# Fitting a nanobody to muconolactone delta-isomerase

The surface covered by this nanobody, on muconolactone delta-isomerase from Sphingomonadaceae, ran from a helix through a short loop into a strand. It offered exposed hydrophobic side chains, several acidic groups and backbone available for hydrogen bonding. All structures and binding outcomes described here were computed, not measured.

Target sequence: MDFMVEMEIGVPPDLDAETLADLTRRERERAVEIFEAGDFFQQVWVVPGQRSRIMICSAADAKELHETFQSLPAFPWCRFKVSPLIGQAPGAPICPVD

Starting nanobody: QVQLVEYGGGSVQAGGYLRLSCVASGSDVTIIFAGWYRQAPGKERELVASITDDDSTKYADSVKGRFTISRDNAKNTVYLQMNSLKPEDTAVYYCAAFINLEGAKKYWGQGTQVTVSS

The two are predicted to dock like this:
């Protein structure tokens, strides 16, 4: 299944620089592991002016999607909005009138 | 449009070597992560080696010390140097890369056959 995911991160403003650097490093390492293991991250955009990402993710179901996000070190400081997606054939109407 | 094309596959005797290349076509591409994978008949695809944009590398235990992944950003190319090849290394080798072009996206090559005979 494909999901559109809007992710926003808000780490505590009082995190010291060493803790933040360690979190950032662990987050990158886990993201690389997810990339290496399969095709979970289909496409990722930076949203200008925000600490956020828009992503297309692929997972077997919503449980796998959730568990994958839960495995990120930064998960406690992330908010996710998840929209399940259904494929549409090229040339189909954008707004179906039927 | 981005395409990944693998080069350098072929047949070699055990103990030999091959160098695979994975070339990303397209203007203004940036490779963020790249990996070489392999799939033998009847087996699942497995990661062989990976490299990040800061040149950190990983290797499967079965190839450590024998294979080396590297990249050349000027040529948008990722290499796999395969030394001390064994019959067990026989597989189709695939390149995959996470490329930043209008959002970061994962691409796969079509694969190149490597055959190692006794």
């Amino acid at each position: 299944m494909d999901f559109m995911v809007e992710m926003e991160i808000g780490v505590p403003p009082d995190l010291d620089a060493e803790t933040l650097a360690d979190l950032t490093r662990r987050e990158r390492e886990r993201a690389v592991e997810i990339f290496e293991a399969g095709d979970f991250f289909q496409q990722v955009w930076v949203v200008p002016g925000q600490r956020s990402r828009i992503m297309i993710c692929s997972a077997a179901d919503a449980k796998e999607l959730h568990e994958t996000f839960q495995s990120l070190p930064a998960f406690p400081w992330c908010r996710f909005k998840v929209s399940p997606l259904i494929g549409q054939a090229p040339g189909a109407p954008i707004c179906p009138v039927d | 449009q981005v395409q990944l094309v693998e080069y350098g596959g072929g047949s070699v005797q055990a103990g030999g070597y091959l160098r695979l290349s994975c070339v990303a076509s397209g203007s203004d591409v940036t490779i963020i992560f790249a990996g070489w994978y392999r799939q033998a008949p009847g087996k699942e695809r497995e990661l062989v080696a990976s490299i990040t944009d800061d040149d950190s590398t990983k290797y499967a235990d079965s190839v450590k010390g024998r294979f080396t992944i590297s990249r050349d950003n000027a040529k948008n190319t990722v290499y796999l140097q395969m030394n001390s090849l064994k019959p067990e290394d026989t597989a189709v080798y695939y390149c995959a890369a996470f490329i930043n072009l209008e959002g970061a996206k994962k691409y796969w090559g079509q694969g190149t056959q490597v055959t190692v005979s006794s």

Numbering is sequential along each chain, not by an antibody scheme. The target's helix supplied R28, V32, E33, F35 and E36, its loop G38, D39 and F41, and its strand Q42 to W45. The nanobody met them with all three CDRs and with framework residues Y37, L47 and W108.

Every swap was in the nanobody. Each mutant was made from, and compared with, the template, meaning the best design up to that point.

## 1. F33Y, S50Y, D54P and A104I

Together, F33Y, S50Y, D54P and A104I were predicted to destabilize the complex greatly, and no reliable binding pose emerged. In the template, F33 of CDR1 lay against target V32 and F35. In CDR2, S50 hydrogen-bonded to target E36 and D54 formed a salt bridge with target R28, while A104 of CDR3 paired its backbone with target V44. With all these disturbed at once, no single swap could be blamed.

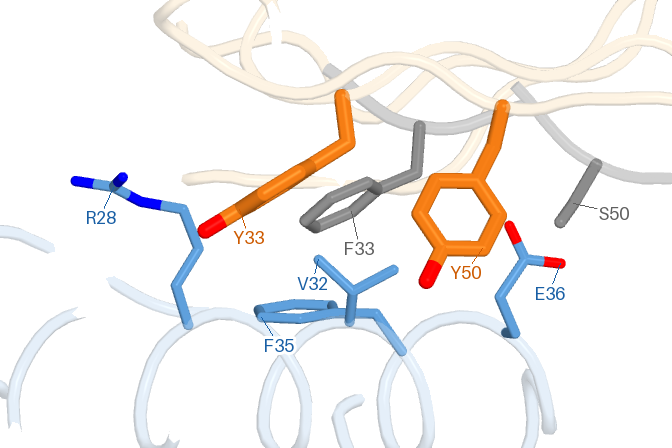
F33Y and S50Y near target R28, V32, F35 and E36, with old side chains gray, new ones orange and target residues blue. In every panel, a dashed line is a polar contact in that particular model; the description keeps to bonds found in a majority of the models.

## 2. T52I and K58R

The CDR2 swaps T52I and K58R left predicted stability essentially unchanged, and the template was kept. Isoleucine rested on target V32, which threonine had only grazed, and arginine preserved the salt bridge to target E36. Elsewhere, binder K106 gained a backbone hydrogen bond with target Q42, but binder F33 lost contact with V32. Gains and losses may have cancelled.

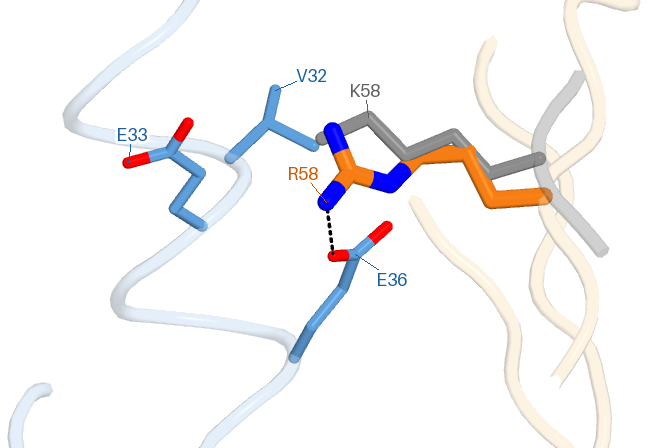
K58R beside target V32, E33 and E36.

## 3. K58H and K105N

Combining K58H with K105N was predicted to destabilize the complex severely, leaving its arrangement uncertain. K58 had paired with target E36, and K105 of CDR3 had leaned on target Q43. Both replacements were shorter and largely uncharged, a plausible handicap against an acidic surface.

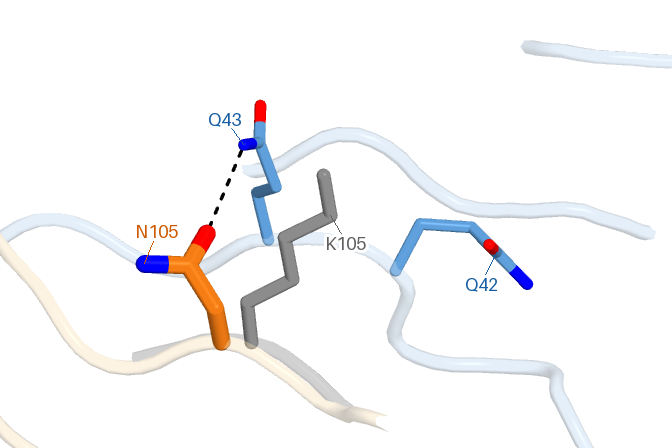
K105N beside target Q42 and Q43.

## 4. S50Y and K105E

A large predicted destabilization followed S50Y with K105E, and the nanobody could not be placed reliably. Tyrosine may have been too bulky where serine had bonded to target E36, while glutamate reversed the charge next to target Q43. Either could have been responsible.

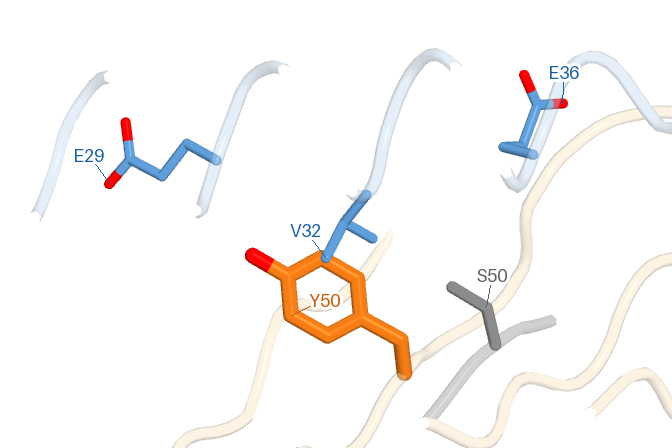
S50Y near target E29, V32 and E36.

## 5. F33L and S50N

The F33L and S50N mutant was predicted to destabilize the complex, though less drastically than the preceding one, and it too lacked a dependable pose. Leucine kept hydrophobic character beside target V32 and F35, and asparagine could in principle still bond to target E36. Similar chemistry was apparently not enough, perhaps because shape mattered too.

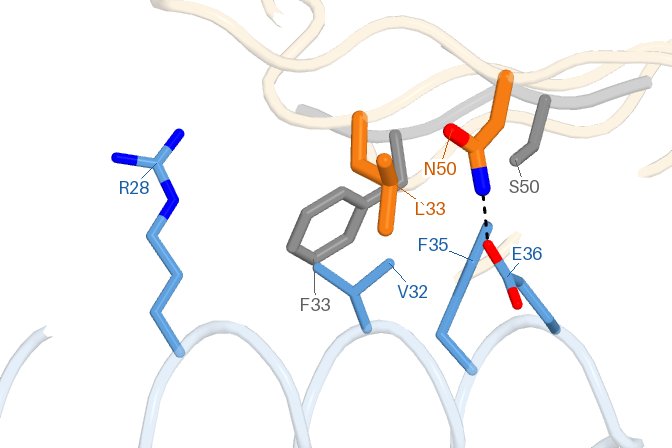
F33L and S50N near target R28, V32, F35 and E36.

## 6. F33V and D54E

Pairing F33V with D54E was predicted to stabilize the complex, and this mutant became the template. Valine kept the contact with target F35 but gave up V32. Glutamate found no lasting partner, whereas aspartate had bridged to target R28. These contacts did not explain the gain, though they suggested that neither the aromatic ring nor that salt bridge was essential.

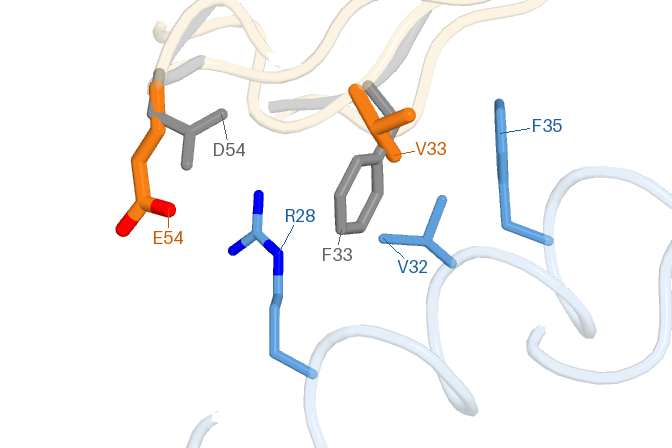
F33V and D54E near target R28, V32 and F35.

## 7. A34W and G103L

Introducing A34W and G103L was predicted to destabilize the complex sharply, with no credible pose remaining. A34 of CDR1 had only brushed target F35, and G103 of CDR3 had skimmed target Q43, V44 and W45. Such light contact did not necessarily mean there was room for large hydrophobic groups.

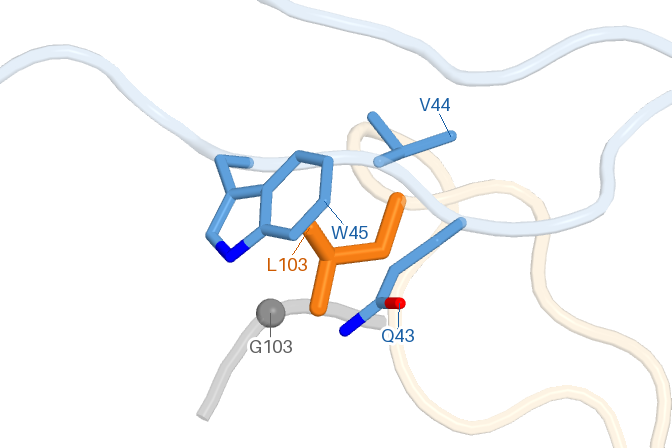
G103L, laid onto the template's pose, beside target Q43, V44 and W45.

## 8. V33W and G103H

V33W with G103H was also predicted to destabilize the complex greatly, and its geometry was unresolved. An indole replaced the compact valine against target F35, and an imidazole replaced glycine beside the target strand. Crowding at either place was a reasonable inference.

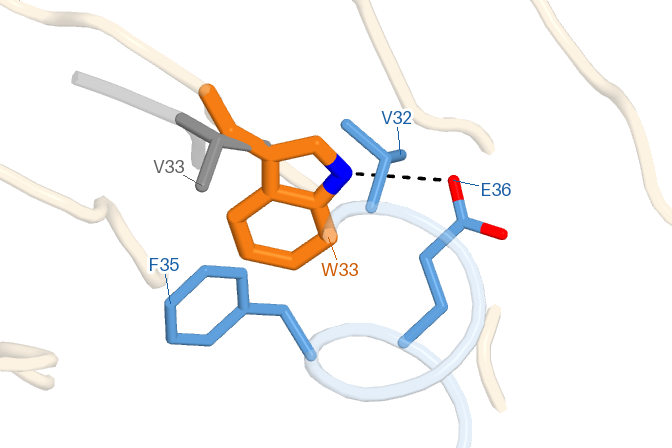
V33W near target V32, F35 and E36.

## 9. V33R, T52N, A97F and F98Y

The swaps V33R, T52N, A97F and F98Y brought a large predicted destabilization and no trustworthy pose. In the template, V33 touched target F35, T52 now rested on target V32, and A97 of CDR3 grazed F35. Its neighbor F98 nestled against target F35, F41 and V44. Adding charge, polarity and bulk around this hydrophobic patch probably spoiled the fit.

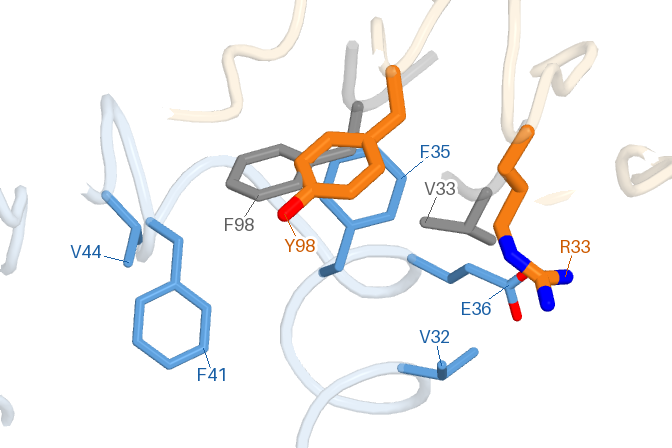
F98Y and V33R near target V32, F35, E36, F41 and V44.

## 10. I32L and G103D

I32L and G103D were predicted to destabilize the complex strongly, although a pose was still obtained. Residue 32 of CDR1 remained at the fringe of target R28, and D103 gained a hydrogen bond to target Q43. However, binder F98 lost contact with target V44, and binder E102 lost its backbone bond to Q43. The aspartate may have made its bond at the cost of shifting CDR3.

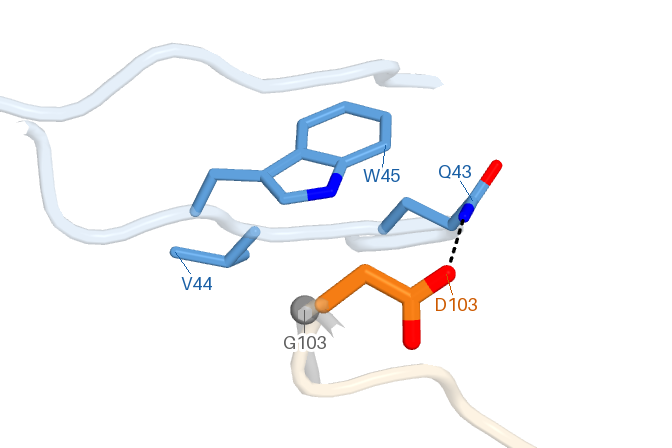
G103D beside target Q43, V44 and W45.

## 11. S50I and A97L

With S50I and A97L, the prediction was again a much less stable complex of uncertain structure. Isoleucine removed the hydroxyl that had bonded to target E36, and leucine enlarged a residue lying just off target F35. Lost hydrogen bonding and crowding were both possible causes.

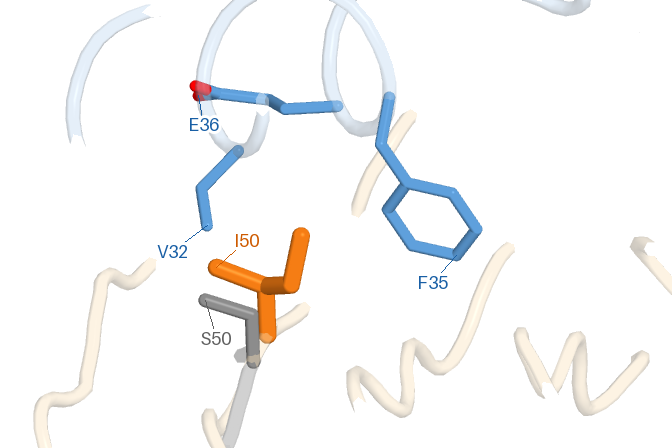
S50I near target V32, F35 and E36.

## 12. G35K and S50I

G35K alongside S50I was predicted to destabilize the complex heavily, and no convincing pose was found. Binder G35, in CDR1, had made only glancing contact with target F35, and a long, charged lysine may not have fitted there. Because S50I again removed the hydroxyl facing target E36, the lysine's own effect remained unknown.

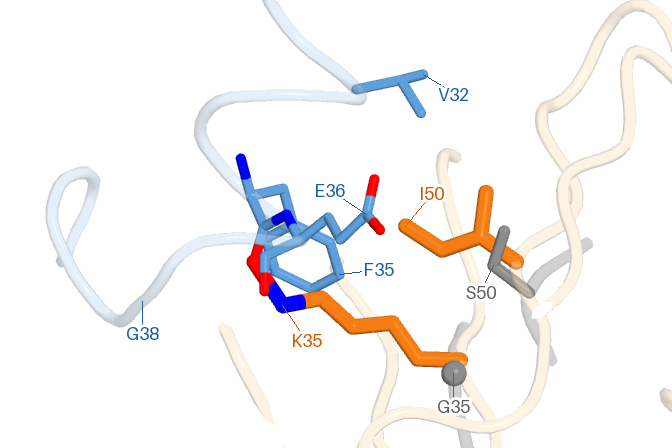
G35K and S50I near target V32, F35, E36 and G38.

## 13. E102I and K106W

The CDR3 swaps E102I and K106W were predicted to destabilize the complex greatly, leaving no well-defined pose. E102 had bonded to target Q43 through its backbone. K106 had lain along target F35, donated hydrogen bonds to the backbone of F35 and G38, formed a salt bridge with D39 and paired backbones with Q42. Tryptophan could not supply that flexible, positively charged reach, making it the likelier cause.

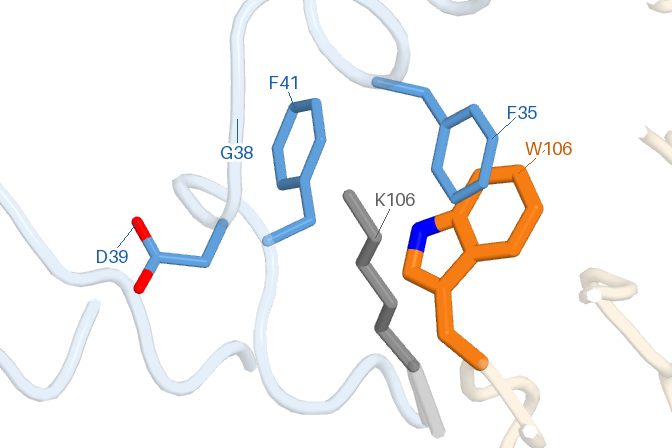
K106W near target F35, G38, D39 and F41.

## 14. F98M and K106R

F98M with K106R was predicted to stabilize the complex, and both swaps entered the template. Methionine kept contact with target F35 but relinquished F41 and V44. Arginine retained all of lysine's interactions and also pressed against target D39 and Q42. Its broad guanidinium group seemed well suited to the acid and backbone carbonyls at the helix end, though the two swaps were not tested separately.

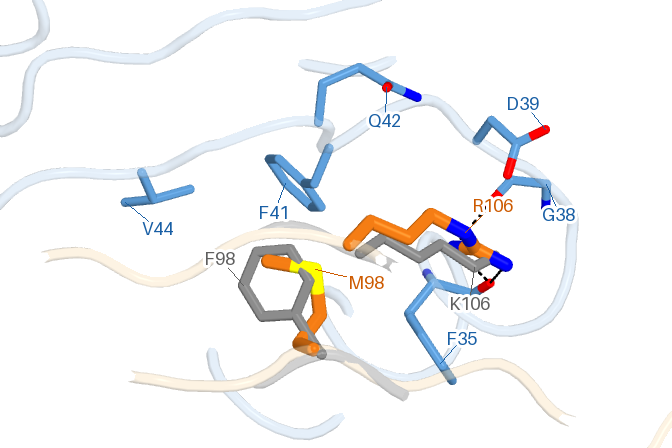
K106R and F98M near target F35, G38, D39, F41, Q42 and V44.

## 15. S50N, M98L, K105N and R106H

Making S50N, M98L, K105N and R106H together was predicted to destabilize the complex severely, and the pose became unreliable. The swaps altered the partners of target E36, F35, Q43 and D39, respectively. Histidine probably lacked the length and charge to replace arginine, but S50N and K105N had also appeared in earlier unfavorable mutants.

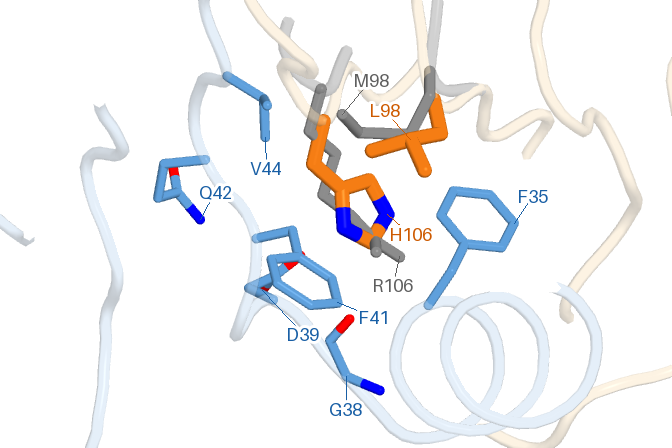
R106H and M98L, laid onto the template's pose, near target F35, G38, D39, F41, Q42 and V44.

## 16. V29L, I32L, K58R and G103S

The combination of V29L, I32L, K58R and G103S was predicted to stabilize the complex and became the template. CDR1 residues 29 and 32 had no persistent target contact before or after. R58 kept the salt bridge to target E36 and added one to E33, while S103 hydrogen-bonded to target Q43 and fitted against Q43 and W45.

Small, neutral serine may have suited a space that leucine, histidine and aspartate did not. The tolerance of I32L here also pointed to G103D as the problem in mutant 10. No swap could take sole credit, and K58R had brought no net gain alongside T52I.

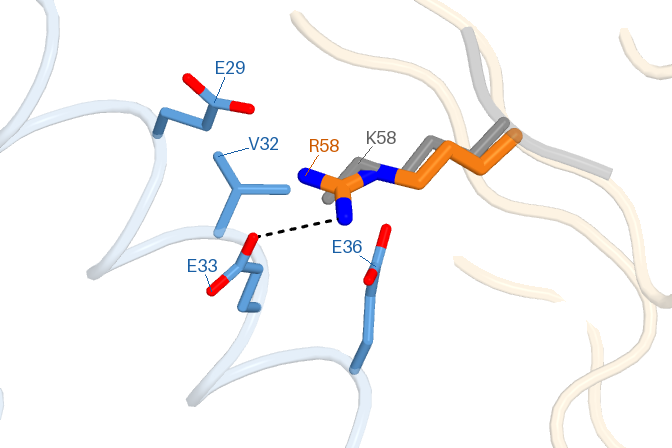
K58R near target E29, V32, E33 and E36.

## What this target wants from a binder

The best design was mutant 16, which carried V29L, I32L, F33V, D54E, K58R, F98M, G103S and K106R. It was predicted to form a far more stable complex than the starting nanobody, with a confidently modelled interface.

Final nanobody: QVQLVEYGGGSVQAGGYLRLSCVASGSDLTILVAGWYRQAPGKERELVASITDEDSTRYADSVKGRFTISRDNAKNTVYLQMNSLKPEDTAVYYCAAMINLESAKRYWGQGTQVTVSS

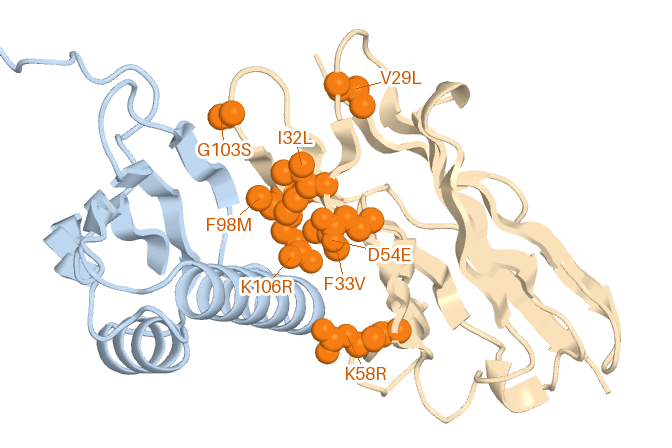
The final complex, with the target pale blue, the binder pale orange and side chains that differ from the start as orange spheres.

The predictions favored long, positive side chains facing the target's acids: binder R58 at E33 and E36, and R106 at D39 and the nearby backbone. Framework Y37 and L47 also engaged E36, while R45 and W108 engaged D39. Binder E54 reached target R28 in the final model, although that bridge had been inconsistent.

Against target F35, the predictions favored nonpolar V33 and M98, with small residues kept at binder positions 34, 35 and 97. Along the target strand, they favored a small hydroxyl at 103, backbone pairing between A104 and target V44, and K105 against target Q43. Serine remained the choice at binder position 50, facing E36, since every mutant that replaced it was predicted to be less stable.

The changes to avoid, on these predictions, were added bulk around target F35, a large or acidic residue at binder position 103, and loss of positive charge at 58, 105 or 106. Because swaps always came in groups, these preferences remained inferences.